User: My target is SecB, the protein-export chaperone, from Nitrobacter hamburgensis: MTNGNGTPPEGAPSPQLNVLAQYTKDLSFENPNAPSSLAPQQKPPSISVQINVNANNVAQDEFEVTLTVEGKAEHNDKLMFRFELAYAGLFRIVNVPQENLPPLVMIECPRLLFPFAREIIATAVRDGGFPPLMLDPVDFVGMFRQNMERQAAVQQKPS

My starting minibinder is: MSEREKEVLAKLEKLREKYGDEPMFTEEVYQRIYRLIKNGEYEKAEKLIKILYVLFNADMTAVQ

A model of the two together, with the target as the first chain:
């Protein structure tokens, strides 16, 4: 039962994605205007968040994917708090066609990391004296699609 | 060699200049793309070159 177009042999290699390790690379939280920043507010603060996904090919079939989340909370243009988290995983991806590697690395891997990053941030904000900040889900598919469009527009000028 | 072949070979060499040290950019991968080019399969070669650029330039940002 080998060589069949629609009949692969039993035990043919299947795609695998393994999380070899997960770790915080950097975490910072600042509440520089405490204690006044903790005073009750009639409105919630304005929250802004930036998310970055970076992947490095660190060995054959292995990628370090780093999810970096930076954010701040402001009220009347006064800083309440800011944070930065760089949370990463080391992933091994095997038995996957090369054309499928970018979406696995840039969509699936950060999607697997995000719930952990969200909880770390929520905990840091709560420990800072504020209600926990629960980040909304991230559209990694959309981010990837925009990245693909940006790279196509550069026309093979990767410098 | 044709102008099309020269163009795609130049793309392959530019990829190697930038990402030749990547662990997944093995000699086998280079030769696979090179053979596609020499066999006149330019669109397949360019597709693989673009996939590798995306993989090795994996850095994307969004604001919420």
């Amino acid at each position: 039962m080998t060589n069949g177009n629609g009949t692969p042999p039993e035990g043919a290699p299947s795609p695998q994605l393994n999380v070899l390790a997960q770790y915080t690379k950097d975490l910072s939280f600042e509440n520089p205007n405490a204690p006044s920043s903790l005073a009750p507010q009639q409105k919630p603060p304005s929250i802004s968040v930036q998310i970055n996904v970076n992947a490095n090919n660190v060995a054959q079939d292995e990628f370090e994917v780093t999810l970096t989340v930076e954010g701040k909370a402001e009220h009347n243009d006064k800083l309440m708090f800011r944070f930065e988290l760089a949370y990463a995983g080391l992933f091994r991806i095997v038995n996957v066609p090369q054309e499928n590697l970018p979406p696995l690395v840039m969509i699936e891997c950060p999607r697997l990391l995000f719930p952990f990053a969200r909880e770390i941030i929520a905990t840091a904000v709560r420990d800072g004296g504020f209600p926990p900040l629960m980040l909304d889900p991230v559209d990694f598919v959309g981010m990837f699609r925009q990245n693909m469009e940006r790279q196509a527009a550069v026309q093979q000028k990767p410098s | 060699m044709s102008e099309r072949e020269k163009e795609v070979l130049a793309k392959l060499e530019k990829l190697r200049e930038k990402y030749g040290d990547e662990p997944m950019f093995t000699e086998e991968v280079y030769q696979r793309i090179y053979r596609l080019i020499k066999n006149g399969e330019y669109e397949k070669a360019e597709k693989l070159i673009k996939i590798l650029y995306v993989l090795f330039n994996a850095d994307m940002t969004a604001v919420q």

Where do they meet?

Advisor: The binder's C-terminal strand pairs with the target strand spanning V49 to A55. Its third helix lies against the target helices carrying P102 and M148, and a loop reaches target N57. All structures and outcomes here are computed predictions, not assay measurements. Each design is compared with the template, the best design so far.

User: Does A58G make this a weaker binder?

Advisor: Yes, it is predicted to be weaker. In the loop before the binder's strand, A58 rests against target A55 and M106. Glycine keeps the backbone pairing with target A55 but loses that packing, and hydrogen bonds to target N54, N147 and Q151 disappear around it.

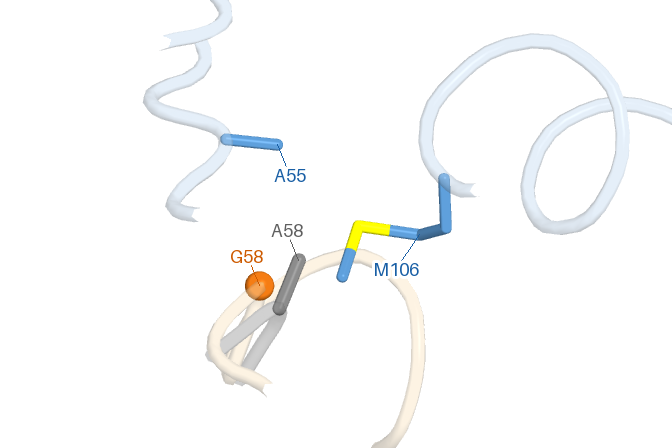
A58G beside target A55 and M106, with the old side chain gray, the new residue orange and target residues blue. These views use one predicted model apiece and draw its polar contacts as dashes; the description keeps to bonds found in a majority of the models.

User: Judge the Y19N design: does binding drop?

Advisor: Yes, predicted binding drops sharply, and no reliable pose emerges. Y19, in the first helix, has no lasting target contact, so the interface doesn't explain this. Its ring may support the binder's own fold.

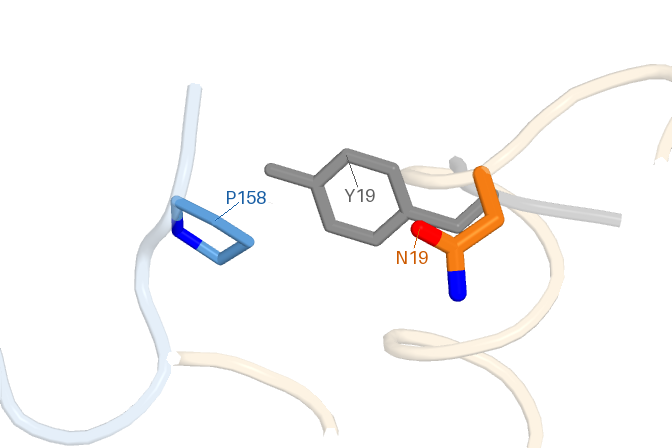
Y19N laid onto the template's pose, with target P158.

User: Is K18R worth synthesizing for tighter binding?

Advisor: Probably not; predicted binding looks unchanged. Neither positive side chain steadily engages the target from this first-helix position, and the template keeps lysine.

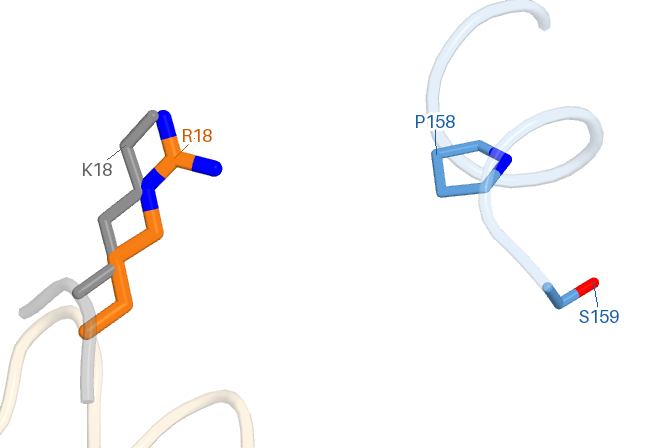
K18R with target P158 and S159.

User: Is binding lost with L55A?

Advisor: Yes, modelled binding declines steeply. L55, on the third helix, nestles among target F63, L101, P102 and V105. With alanine the binder cannot be placed confidently, probably because a methyl group leaves this hydrophobic pocket unfilled.

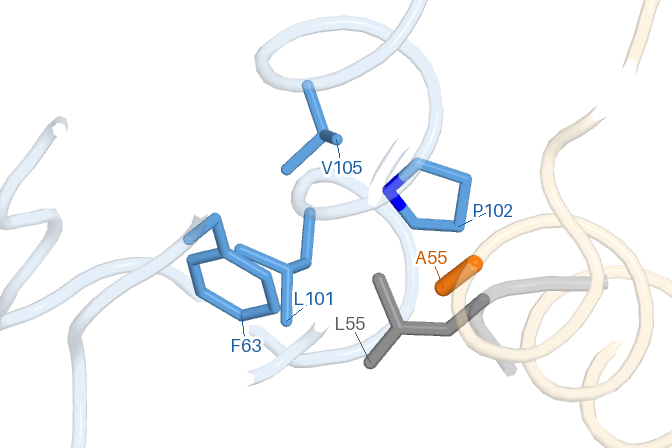
L55A with target F63, L101, P102 and V105.

User: Does L55V weaken the binder?

Advisor: Yes, greatly, in the prediction. Valine still meets target F63, L101 and P102 but misses V105, and binder D59 loses its backbone hydrogen bond to target N147. The pocket seems to need leucine's reach as well as its hydrophobicity.

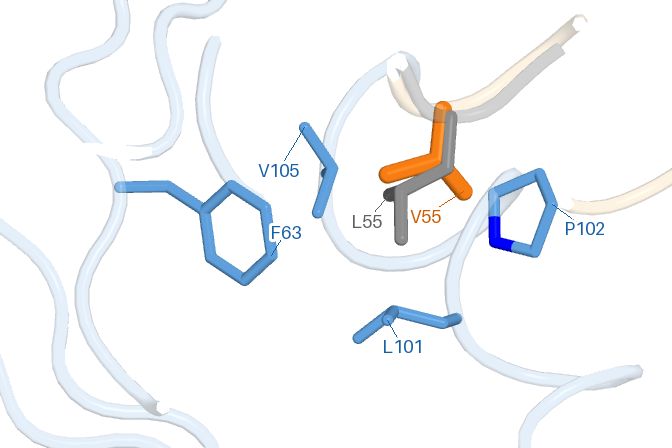
L55V with target F63, L101, P102 and V105.

User: Judge N57S on the binder: does binding drop?

Advisor: No, it is expected to hold steady. At the third helix's end, asparagine touches target Q151 and bonds to it through the backbone. Serine also hydrogen-bonds there, which may suffice, although binder M24 loses contact with target F63. The template stays.

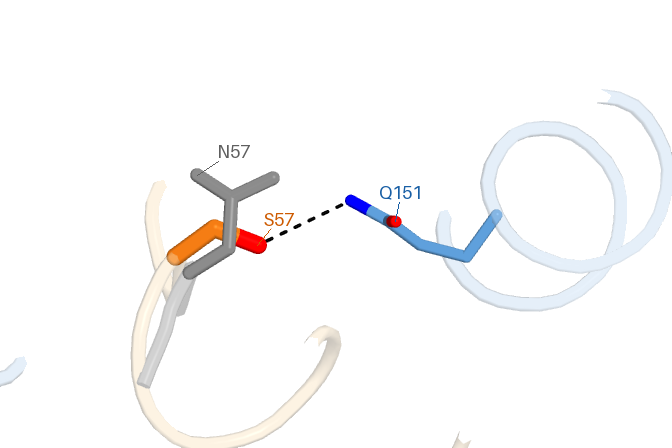
N57S with target Q151.

User: Is D59N worth making if I want tighter binding?

Advisor: Yes, likely worth it: predicted binding improves, and this becomes the template. On the binder's strand, aspartate hydrogen-bonds to target N52 and N54, and through its backbone to target N147 and R150. Asparagine keeps only the first bond, while binder P23 gains contact with target V58, and binder I51 with target Q98. The local contacts don't explain the gain; a neutral amide may be easier to bury.

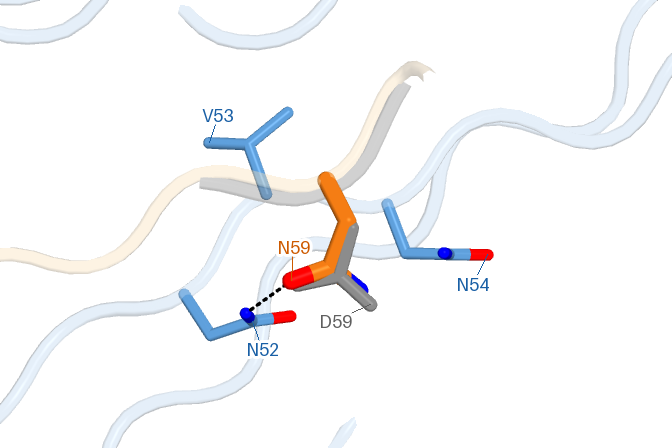
D59N with target N52, V53 and N54.

User: Is binding lost with E22V/L48F/L55F/F56Y?

Advisor: Yes, computed binding falls heavily, leaving no dependable pose. In the template, E22 and F56 graze target N57, L48 meets target Q98, and L55 fills its pocket. Crowding that pocket is plausible, but this design cannot separate the substitutions.

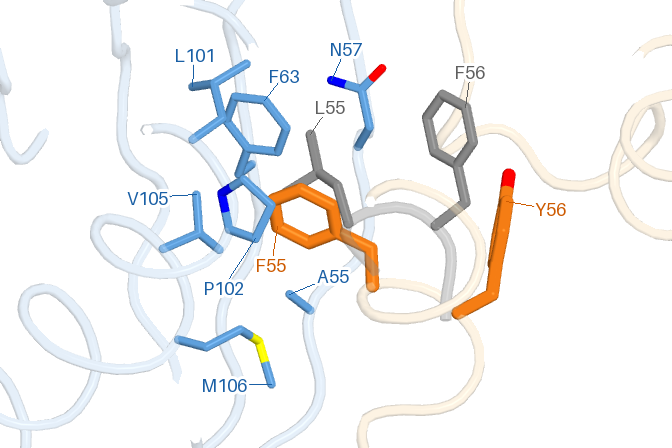
L55F and F56Y with target A55, N57, F63, L101, P102, V105 and M106.

User: Does M60S make a weaker binder?

Advisor: Yes, far weaker by prediction. From the binder's strand, M60 pairs with the backbone of target V53 and lodges its side chain among target V53, M106, M143, F144 and N147. Small, polar serine presumably cannot fill this mostly hydrophobic hollow, and the binder's placement becomes uncertain.

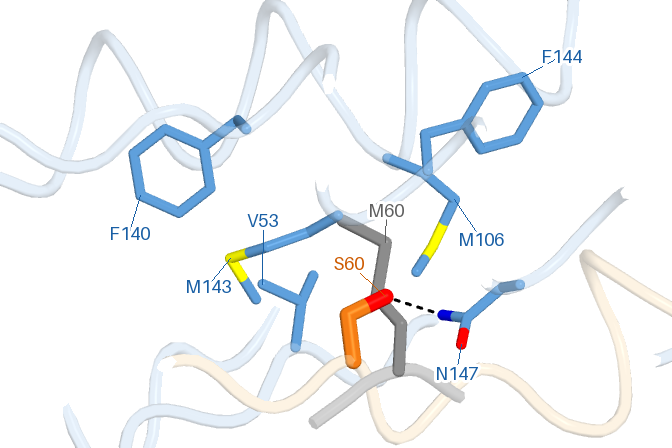
M60S with target V53, M106, F140, M143, F144 and N147.

User: Judge L55F alone: does binding drop?

Advisor: Yes, predicted binding drops steeply, with no trustworthy pose. Leucine's space beside target F63 and P102 apparently cannot take a rigid ring. Since alanine and valine also fare badly, both size and shape seem to matter.

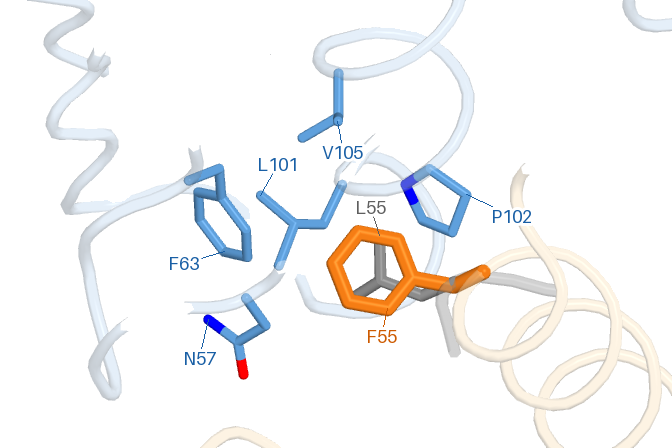
L55F with target N57, F63, L101, P102 and V105.

User: Is L48Q worth synthesizing?

Advisor: No, it is expected to bind worse. L48, on the third helix, leans on target Q98. Glutamine only brushes target Q98 and E99, and binder P23 loses target V58. A nonpolar side chain may sit better against the carbon stem of target Q98.

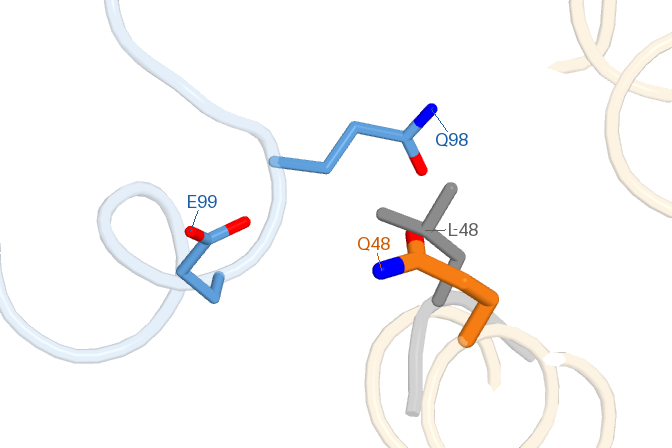
L48Q with target Q98 and E99.

User: Is binding lost with E22Q/L48V/L55Y/N59R?

Advisor: Yes, modelled binding declines severely, and the new contacts are too uncertain to read. The substitutions put at risk L48's packing, L55's pocket and N59's bond to target N52. Tyrosine may fit as poorly as phenylalanine at position 55, but its effect is not isolated.

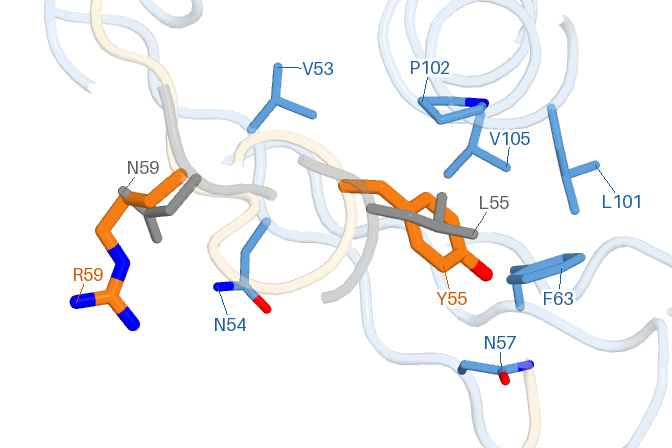
L55Y and N59R with target V53, N54, N57, F63, L101, P102 and V105.

User: Does I51G/T61N/A62P/Q64N weaken the binder?

Advisor: Yes, it is predicted to be weaker. Glycine trades isoleucine's packing against target Q98, E99 and P102 for glancing contacts. Proline, lacking a backbone NH, loses the pairing with target I51, and N64 loses that with target V49. New links, including N61's hydrogen bonds to target N147 and R150 and binder R32's salt bridge to target E99, apparently don't compensate. No single substitution can be blamed.

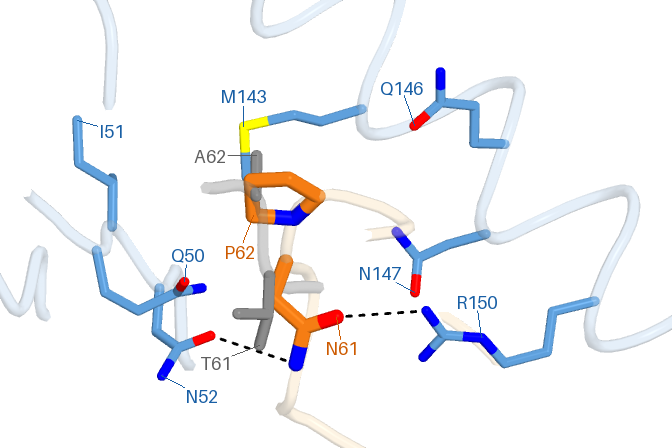
T61N and A62P with target Q50, I51, N52, M143, Q146, N147 and R150.

User: Judge M24A/L36Y/I51A/N57E: does binding drop?

Advisor: No, predicted binding climbs, making this the template. In the loop, A24 gives up methionine's packing against target N57, Q60 and F63 but keeps the backbone bond to target N57. A51 retains only target E99, E57 grazes target Q151 where asparagine had a backbone bond, and position 36, on the second helix, still has no steady contact. Meanwhile binder V29 gains target Q98, and binder V54 gains target F144. Smaller side chains may let the helices settle differently, but the credit belongs to the set.

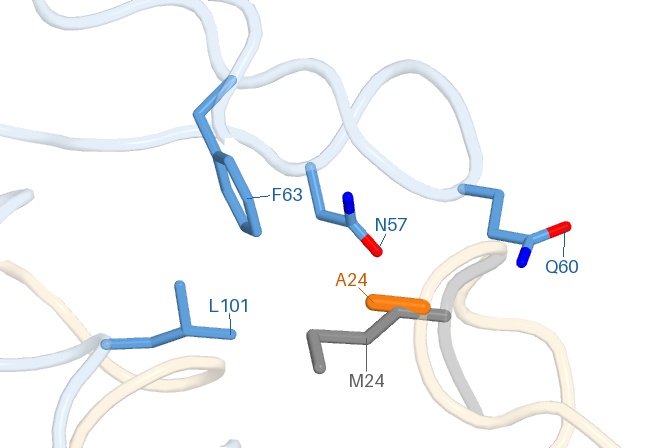
M24A with target N57, Q60, F63 and L101.

User: On this template, is A58G worth synthesizing?

Advisor: Yes, likely so: computed binding improves, and glycine joins the template. It again sheds alanine's packing against target A55 and M106 while keeping the backbone pairing, but now adds a backbone bond to target N54. Binder Y36 gains a hydrogen bond to target E99 and binder K50 meets target M148, though binder R32 and V54 lose target Q98 and P102, respectively. Given its earlier result, glycine's flexibility seems useful only in certain surroundings.

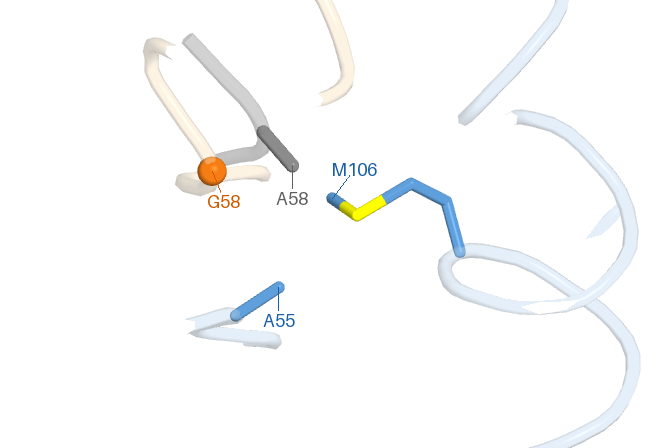
A58G with target A55 and M106.

User: Is binding lost with A24G?

Advisor: No, it's preserved in the prediction. Both residues bond to target N57 through the backbone, which needs no side chain. The template keeps alanine.

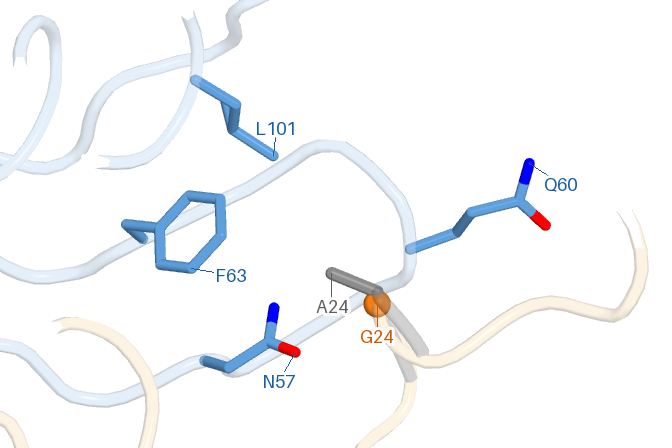
A24G with target N57, Q60, F63 and L101.

User: Does V29L make it a weaker binder?

Advisor: No, predicted binding is about the same. Either side chain reaches target Q98 from the second helix, though with leucine, binder L48 loses its own contact there. Valine stays.

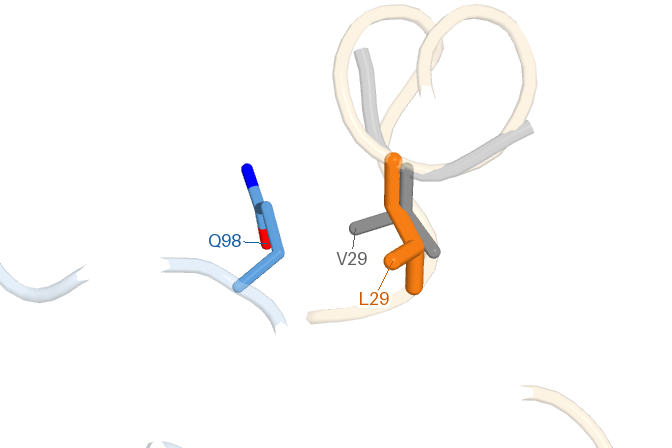
V29L with target Q98.

User: Judge E22S: does binding drop?

Advisor: No, modelled binding holds steady. Glutamate and serine both merely skim target N57 from the loop, so this charge seems to matter little. The template is unchanged.

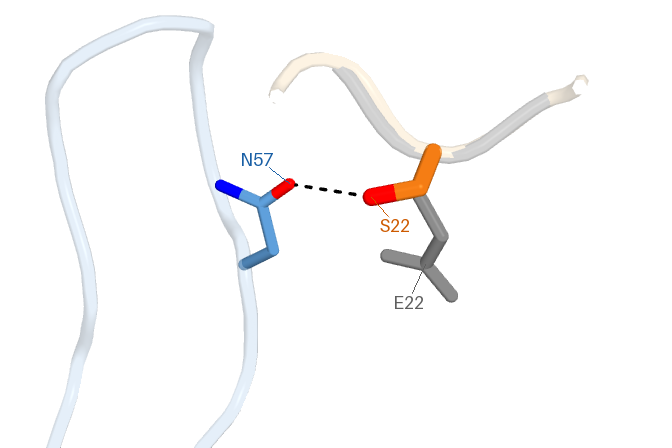
E22S with target N57.

User: Is K50Y worth making for tighter binding?

Advisor: Probably not; expected binding looks unchanged, so lysine stays. From the third helix, both residues lie against target M148, Q151 and A152. Tyrosine adds contact with target Q155 and a hydrogen bond to target Q156, perhaps too near the chain's flexible end to help.

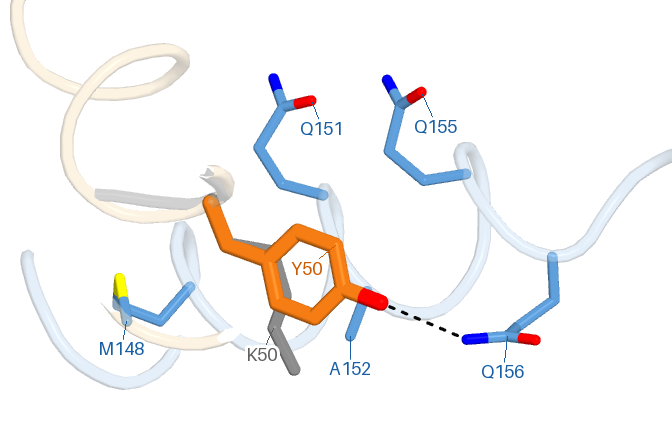
K50Y with target M148, Q151, A152, Q155 and Q156.

User: Which design ranks highest overall?

Advisor: The one carrying M24A/L36Y/I51A/N57E/A58G/D59N, predicted to bind far better than the start: MSEREKEVLAKLEKLREKYGDEPAFTEEVYQRIYRYIKNGEYEKAEKLIKALYVLFEGNMTAVQ

Its interface is confidently modelled. In this complex, binder E57 forms a salt bridge with target R150, while binder R32 and Y36 engage target E99.

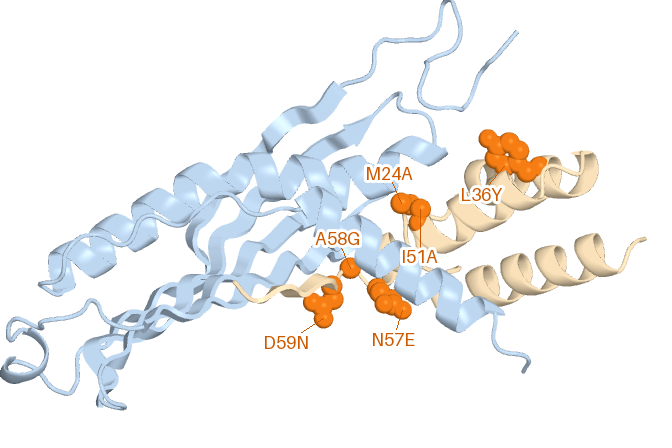
The whole complex, with the target pale blue, the binder pale orange and side chains differing from the start as orange spheres.

User: What does this target want from a binder?

Advisor: The predictions favor two hydrophobic anchors: leucine at binder position 55, among target F63, L101, P102 and V105, and methionine at 60, among target V53, M106, M143 and F144. They also favor strand pairing maintained through binder A62 and Q64, neutral asparagine over aspartate at 59, and leucine over glutamine at 48. Alanines at 24 and 51 are favored as a set with Y36 and E57, and glycine at 58 helps only in the later template containing them.

They argue against shrinking or enlarging binder L55, putting a small polar residue at 60, replacing Y19 with asparagine and, less certainly, placing proline in the strand. Extra contacts at the rim, as with Y50, bring no predicted gain.